Substitutions in a minibinder against a Ferrimonas phasin family protein

The binder covered a largely helical surface of its target, a phasin family protein from Ferrimonas. Leucines, isoleucines and methionines lined this surface, interspersed with glutamines and interrupted by a short loop. The 76-residue minibinder lay against it mainly through its second and third helices.

Target sequence: MYMEMMKQFQDQAQRFSAPWVEMNQLLADHYQQLTRLQQEAGKHYTDLSIDQIQACADVKDLQTLTALAGKQMQLMGEISGRMMQDMQTLNEMGQAFRASMDKLTRPQS

Starting binder sequence: GSSDDDDDDDDDDEAELARDIEIIKKLLLAVFLALAHPALNGGYGDPSVYIAALQSIIKLIETVKRRHRRRRRRRS

This is the structural model for those sequences.
């Protein structure tokens, strides 16, 4: 059983070896890129969260409370800007993936 | 507090203000952490929901500031 499955797999790989193997490599590479983007965003938001927990501990009056609210509005702008930047990065990754797939699957039908 | 004499009672006013500040800063932190939490889980939340919540909290802060100013003015 294993020998027949391996033989059939080797025959399939031999017929489609370059495009099939390269397709799996492209998928793995894009998954790694997506994972790195997510990790970088997560670190950024974690650092901001720790800063805000500490800032809340220092608030004792209306003046510092108002300043905290203003700072949080500013930070939400930064987060929104990061989200837009990440969406553009995802679009670029998608375009690169499509270009690589087009190169592999050259059929014009 | 259940103050019938909030016109003349500075200690009750200060205690009420301190409680209001503690509640509002917890609300600010909760809204901020809710925005940050979806990003940590690999998703992006809708910032407009959290911005609207923050705007409501800012209106609450302004209401508390107006009430506090009115009470201080009565002492002056």
């Amino acid at each position: 059983m294993y020998m027949e499955m391996m033989k059939q797999f080797q025959d399939q790989a031999q017929r489609f070896s370059a495009p099939w193997v390269e397709m799996n490599q492209l998928l793995a590479d894009h998954y790694q890129q997506l994972t790195r983007l997510q990790q970088e965003a997560g670190k950024h938001y974690t650092d901001l969260s720790i800063d805000q927990i500490q800032a809340c501990a220092d608030v004792k009056d209306l003046q510092t409370l108002t300043a905290l609210a203003g700072k949080q509005m500013q930070l939400m702008g930064e987060i929104s800007g990061r989200m837009m930047q990440d969406m553009q990065t995802l679009n670029e990754m998608g375009q690169a993936f499509r270009a690589s797939m087009d190169k592999l699957t050259r059929p014009q039908s | 507090g259940s103050s019938d004499d909030d016109d003349d009672d500075d200690d009750d006013d200060e205690a009420e203000l301190a409680r209001d500040i503690e509640i509002i800063k917890k609300l600010l932190l909760a809204v901020f952490l809710a925005l940050a939490h979806p990003a940590l889980n690999g998703g992006y939340g809708d910032p407009s929901v959290y911005i609207a919540a923050l705007q409501s909290i800012i209106k609450l802060i302004e209401t508390v500031k107006r009430r506090h100013r009115r009470r201080r003015r009565r002492r002056s």

All structures, and every gain, loss or tie in binding, were computational estimates rather than measurements. Each mutant was made from the best design so far, called the incumbent, and compared with it.

1. Predicted affinity following F32Y decreased sharply relative to the starting design. Binder F32, in helix 2, had nestled among target L48, Q52, Q72, L75 and I79. Tyrosine kept L48 and Q52 and reached S49, but left the others. Its hydroxyl was probably hard to accommodate in this partly hydrophobic site.

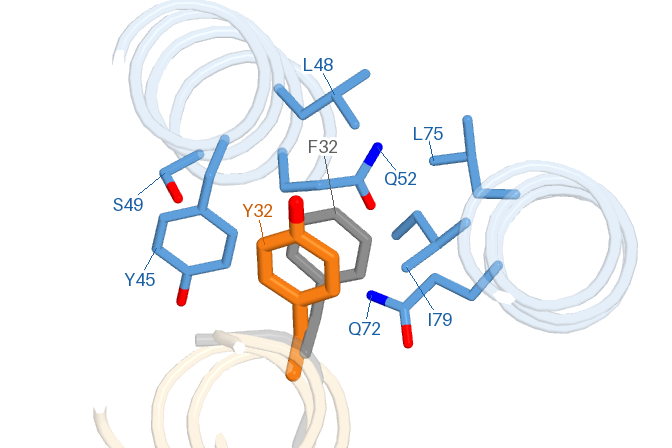
F32Y near target L48, Q52, Q72, L75 and I79, with the old side chain gray, the new one orange and target residues blue. Here and below, any dashes link polar atoms that lie close in one sampled model; the text follows the consensus of the predictions, so the two can differ.

2. The model suggested that V31L hindered recognition of the target. Binder V31, in helix 2, had only grazed target M76, and leucine made no lasting contact. Binder Y50 gained a hydrogen bond to target Q72, but binder L54 lost M76, so the larger side chain may have disturbed neighboring packing.

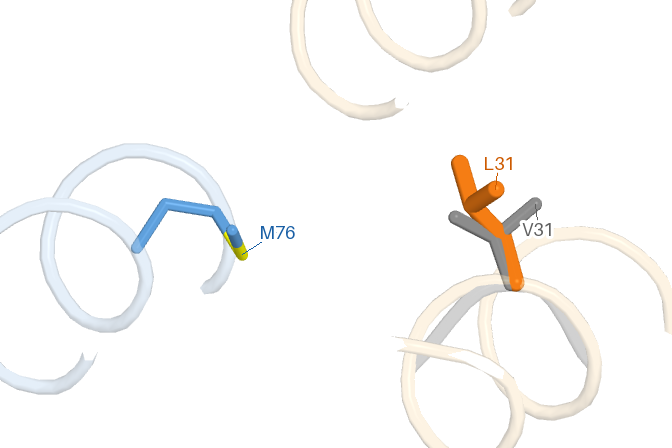
V31L beside target M76.

3. For D5V/A36V/G45A/Y50L, predicted binding strength persisted, and the incumbent was kept. Binder V36 rested on target Y45, which alanine had only brushed, and L50 retained the tyrosine's contact with target M76. Binder V5 and A45 made no stable contacts. Elsewhere, binder L29, L33 and I51 lost target Q52, S49 and M76, respectively, so gains and losses may have canceled.

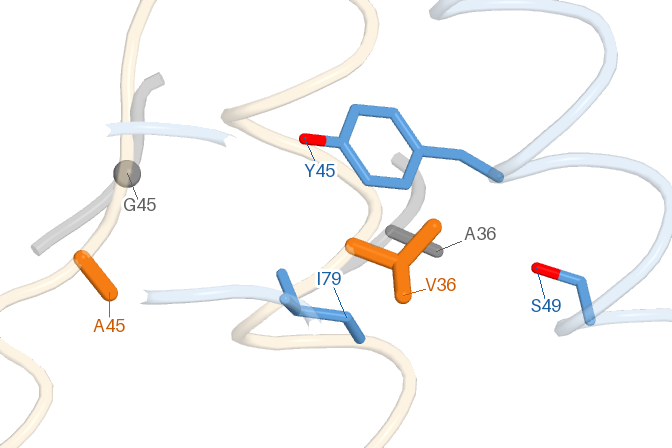
A36V and G45A with target Y45, S49 and I79.

4. Computed affinity after L28I/L35K/Y50I/L54F fell far below the incumbent's, and the mutant could not be placed reliably on the target. Binder L28 had covered target L68, A69 and Q72, while L35, Y50 and L54 had all touched target M76. Putting a charged lysine against M76 and I79 was a plausible liability, though no substitution was isolated.

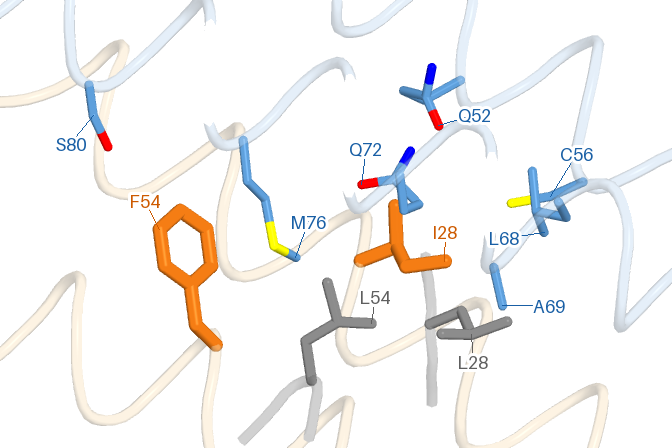
L28I and L54F with target L68, A69, Q72 and M76.

5. L17Q/I24H/L35R/Q55N was predicted to hinder recognition severely, and no dependable complex emerged. Binder L17, I24 and L35 had lain against target L62, L65 and the M76/I79 pair, respectively, whereas Q55 had scarcely met target M73. Replacing those hydrophobic side chains with polar or charged ones probably left the nonpolar surface poorly matched.

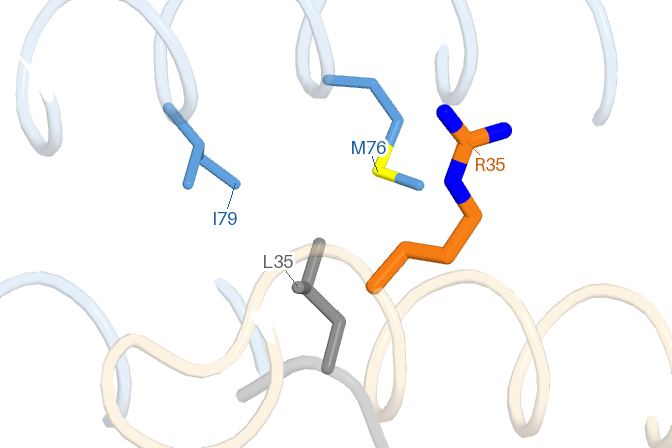
L35R beside target M76 and I79.

6. For I24L/K25Y/Y44V/Y50Q, modelled binding strength shrank greatly, leaving the binding geometry uncertain. Binder K25 had hydrogen-bonded to the backbone of target C56 and V59, an arrangement tyrosine would be unlikely to reproduce. The other substitutions altered side chains that had met target L65, M83, D86 and M76, so the cause remained unresolved.

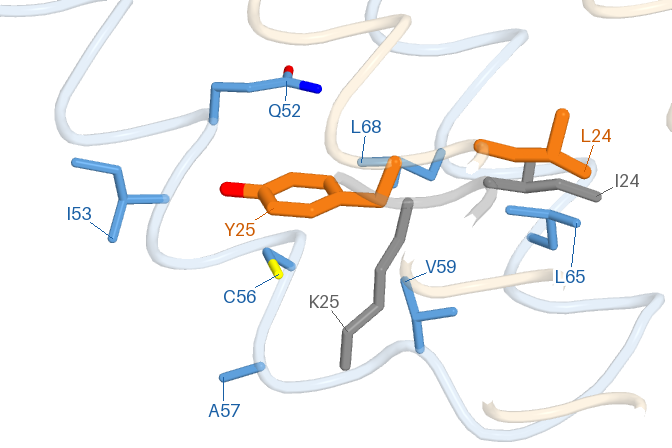
K25Y and I24L with target C56, V59 and L65.

7. Predicted affinity following I51S was maintained, and the incumbent stayed. Serine, in binder helix 3, still touched target M76. Binder L35 lost M76 and I79, and F32 lost target Q72, but hydrogen bonds appeared from the binder L33 backbone to target Y45 and from binder Y50 to Q72. These exchanges apparently balanced out.

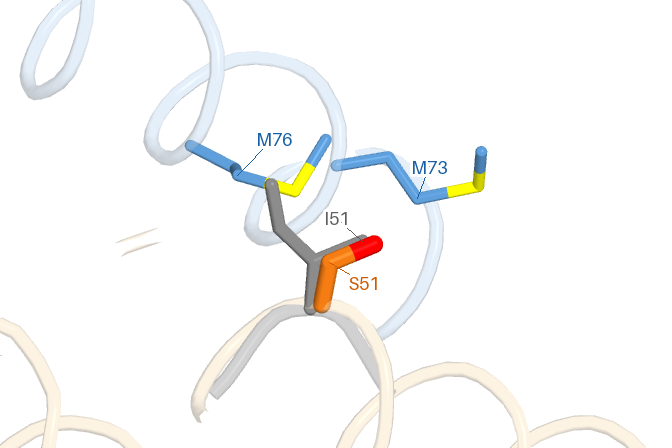
I51S near target M73 and M76.

8. According to the model, L17Q/F32L/Y50L/L54F greatly hindered recognition. Leucine at binder position 32 kept target Q52 and Q72 but lost the hydrophobic L48, L75 and I79. Binder Q17 still met target L62, L50 nearly let go of M76, and F54 added A69 as binder I58 lost it. Underfilling the F32 site was a likely, though unisolated, contributor.

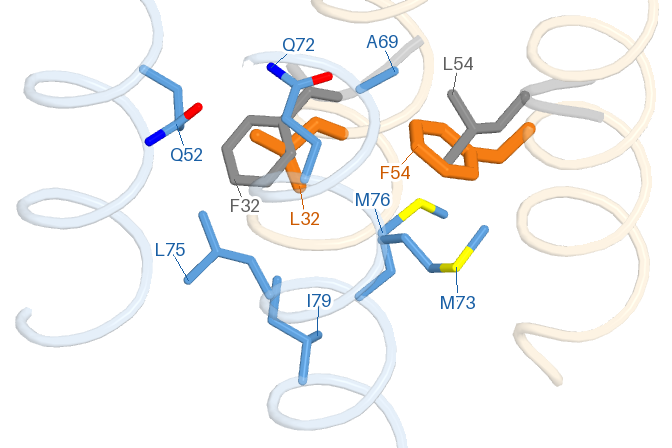
F32L and L54F with target Q52, A69, Q72, M76, L75 and I79.

9. For I21V/Y44P/G45A/K65I, the expected strength of binding shrank. The shorter valine at binder position 21 held target D61 and L65 but no longer reached K60 or L62. In the binder loop, proline gave up the tyrosine's contacts with target M83 and D86, although A45 settled against M83. Binder I65 kept target L62. The lost coverage may have outweighed the gain.

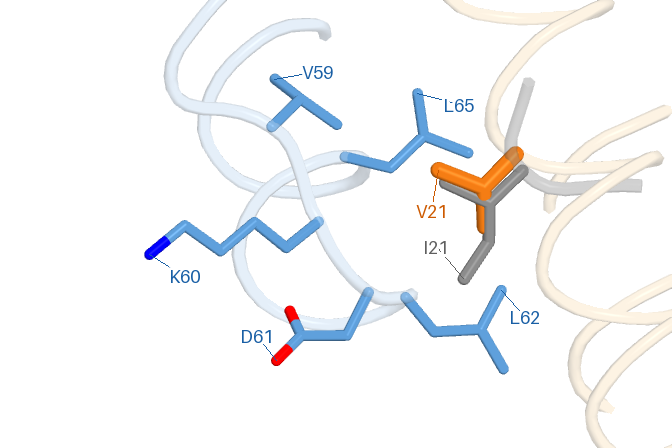
I21V with target K60, D61, L62 and L65.

10. Computed affinity following L17M/I21F/L33A/I61V decreased steeply, and no trustworthy placement was found. Binder L17, I21 and I61 had together covered target L62 and L65, while L33 had rested on target S49. A rigid ring at position 21 may have crowded this end of the interface, but the accompanying substitutions could also have mattered.

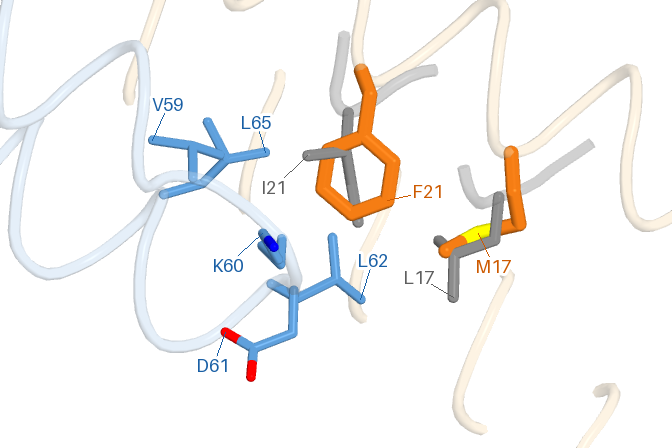
I21F and L17M with target V59, K60, D61, L62 and L65.

11. The model indicated that L28F strongly hindered recognition, with no convincing bound arrangement. Binder L28, in helix 2, had fitted against target L68, A69 and Q72. Phenylalanine preserved the hydrophobic character, so the loss pointed to shape: this site seemed to suit leucine much better than a broad, flat ring.

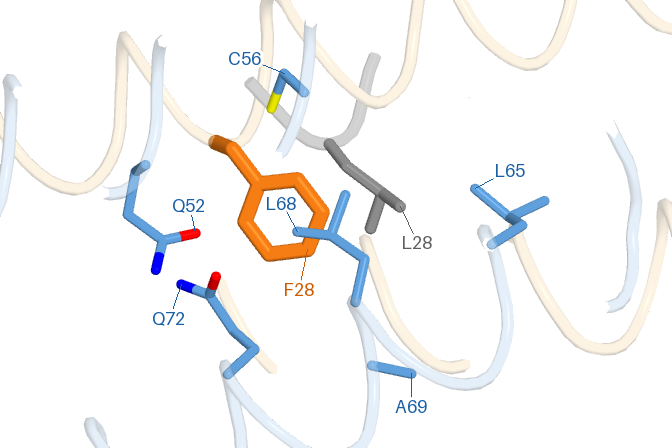
L28F among target L65, L68, A69 and Q72.

12. For A36W, predicted binding strength shrank drastically. Binder A36 had lightly touched target Y45 and S49, whereas tryptophan spread across target H44, Y45 and I79. The added contacts did not account for the outcome; the indole was possibly too bulky for the helices to seat comfortably.

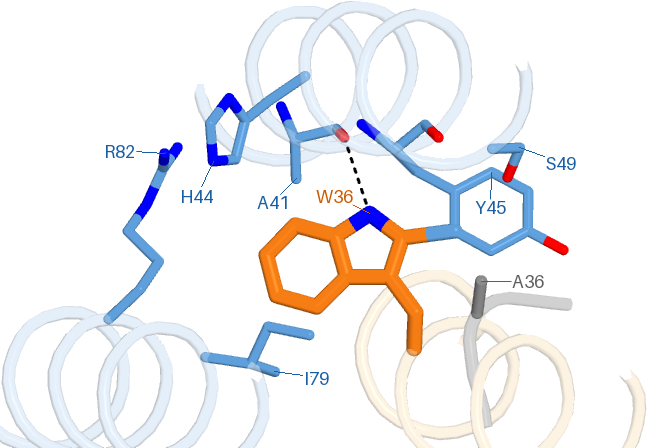
A36W with target H44, Y45, S49 and I79.

13. Modelled affinity after L28R/F32M/G42A/Y44N decreased, and the binder shifted on the target. Binder R28 hydrogen-bonded to target Q52 and Q72, while M32 kept L48, L75 and I79 but left both glutamines. Binder A42 and N44 made no lasting contacts. Binder I21 lost target D61 and L62, and I24 lost L65, suggesting that the new polar bonds did not repay the displaced packing.

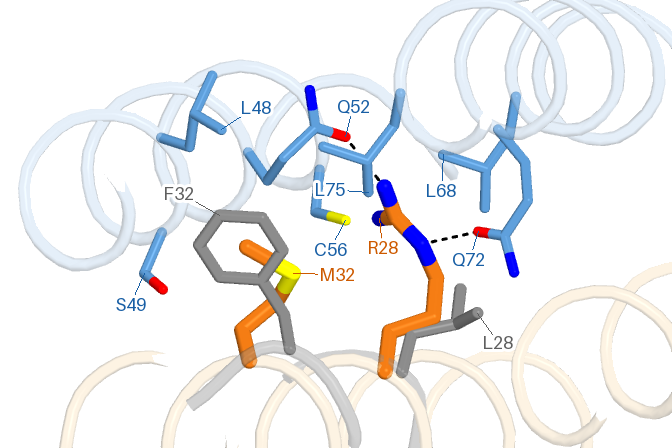
F32M and L28R with target L48, Q52, Q72 and L75, the old binder overlaid on the new pose.

14. The model suggested that L40A did not appreciably affect recognition, so the incumbent remained. Binder L40, at the end of helix 2, had leaned on target G42, and alanine made no persistent contact. This peripheral interaction apparently contributed little.

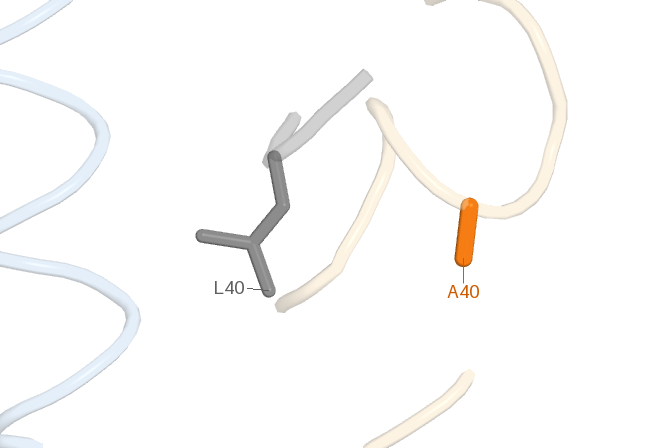
L40A, with the old binder overlaid on the new pose and no target residue near enough to draw.

15. For L29I, computed binding strength shrank. Binder L29 had spanned target Q52, I53 and C56, but isoleucine retained only C56. Binder I21 also lost target K60 and L62, and L33 lost S49, although A36 gained Y45. Branching closer to the backbone probably gave a poorer fit despite the same side-chain size.

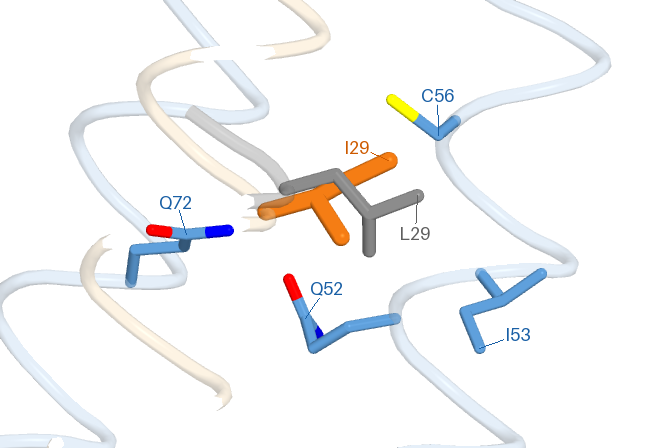
L29I with target Q52, I53 and C56.

16. Predicted affinity following I23T/A36V/P38G/S48A increased, and this mutant became the incumbent. Binder V36 sat against target Y45, while binder F32 gained target M76 and A39 gained M83. Binder positions 23, 38 and 48 made no stable contacts before or after. Removing a helical proline might have eased packing, but no substitution could be credited alone; A36V had also appeared in the neutral mutant 3.

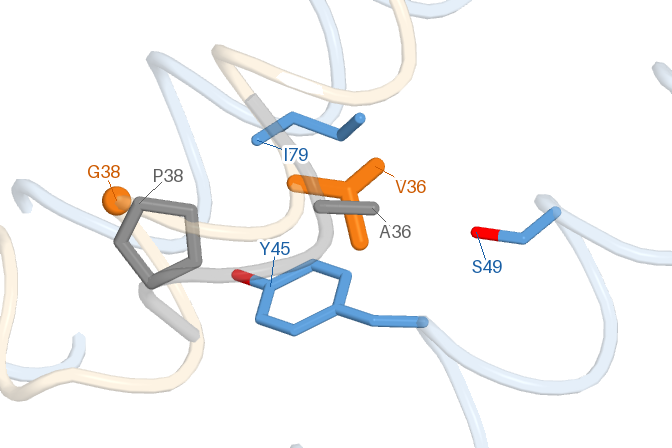
A36V and P38G with target Y45, S49 and I79.

17. L29W/V36M/L40Y/G45W was predicted to hinder recognition relative to the new incumbent. Binder W29 kept only target I53, and M36 traded target Y45 for I79. Binder Y40 hydrogen-bonded to target T46, and W45 reached M76, I79 and M83. However, binder K25 lost its hydrogen bonds to the target C56 and V59 backbone, suggesting that the added bulk unsettled established contacts.

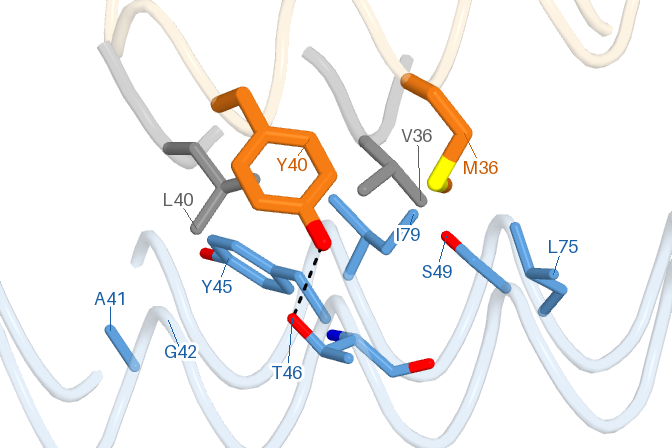
L40Y and V36M with target G42, Y45, T46 and I79.

18. For K26P, modelled binding strength persisted, and the incumbent was retained. Neither residue at binder position 26 engaged the target steadily. Binder I21 lost target K60, and L40 lost target G42, with little apparent cost. Proline usually strains a helix, so this tie was weak grounds for placing one there.

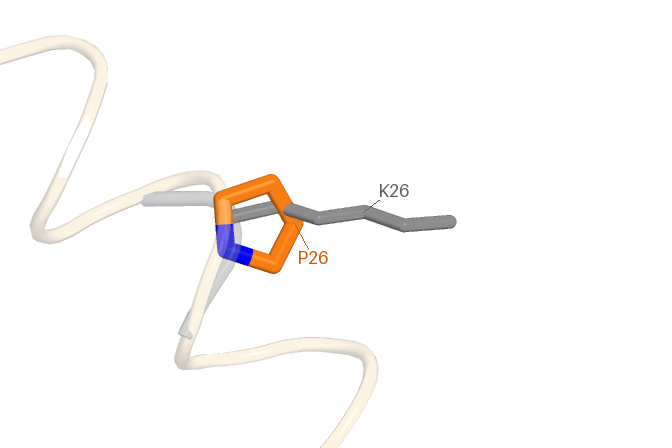
K26P, with no target residue near enough to draw.

19. Computed affinity following G45A increased, and the substitution was carried forward. Glycine and alanine in this binder loop both only skimmed target M83, so contacts did not explain the gain. Alanine may have restricted the loop favorably. Mutants 3 and 9 had included it without improving, possibly because their other substitutions or earlier background masked the effect.

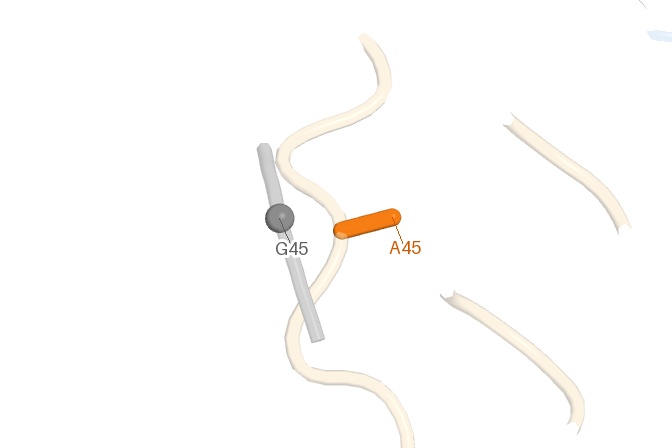
G45A, with no target residue near enough to draw.

Mutant 19 was the best design overall. It carried I23T/A36V/P38G/G45A/S48A, was predicted to bind better than the start, and had a confidently modelled interface.

Final binder sequence: GSSDDDDDDDDDDEAELARDIETIKKLLLAVFLALVHGALNGGYADPAVYIAALQSIIKLIETVKRRHRRRRRRRS

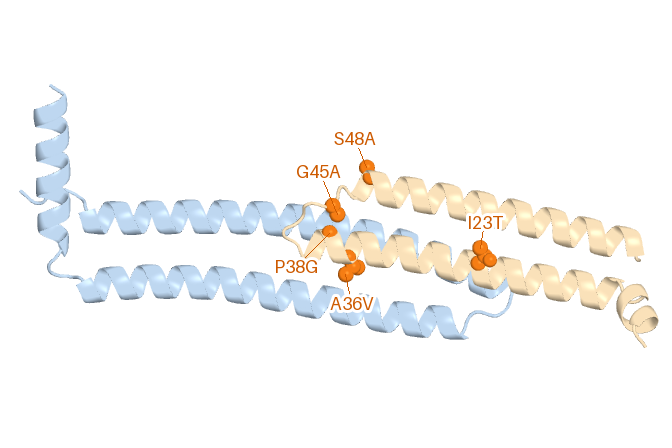
The final complex, with the target pale blue, the binder pale orange and side chains differing from the start as orange spheres.

The predictions favored a closely fitted hydrophobic face along binder helix 2. They preferred phenylalanine at binder position 32, against target L48, L75, M76 and I79; leucine at 28, against target L68 and A69; and leucine at 29, across target Q52, I53 and C56. Single substitutions supported each preference, and a smaller valine was preferred to leucine at binder position 31.

On the less direct evidence of combined substitutions, the predictions favored aliphatic side chains at binder positions 17, 21, 24 and 61 over target L62 and L65, and at 35 and 54 around target M76. They also favored keeping binder K25 to hydrogen-bond with the target's C56 and V59 backbone. Binder position 36 accepted a compact valine beside target Y45, and alanine helped at binder position 45 in the improved background, while positions 40 and 51 tolerated smaller residues.

The changes to avoid, by these predictions, were a hydroxyl on binder F32, large rings at binder positions 28 or 36, earlier branching at 29 and, more tentatively, charge at 35. Extra contacts or hydrogen bonds were not predicted to help when existing packing was lost in exchange.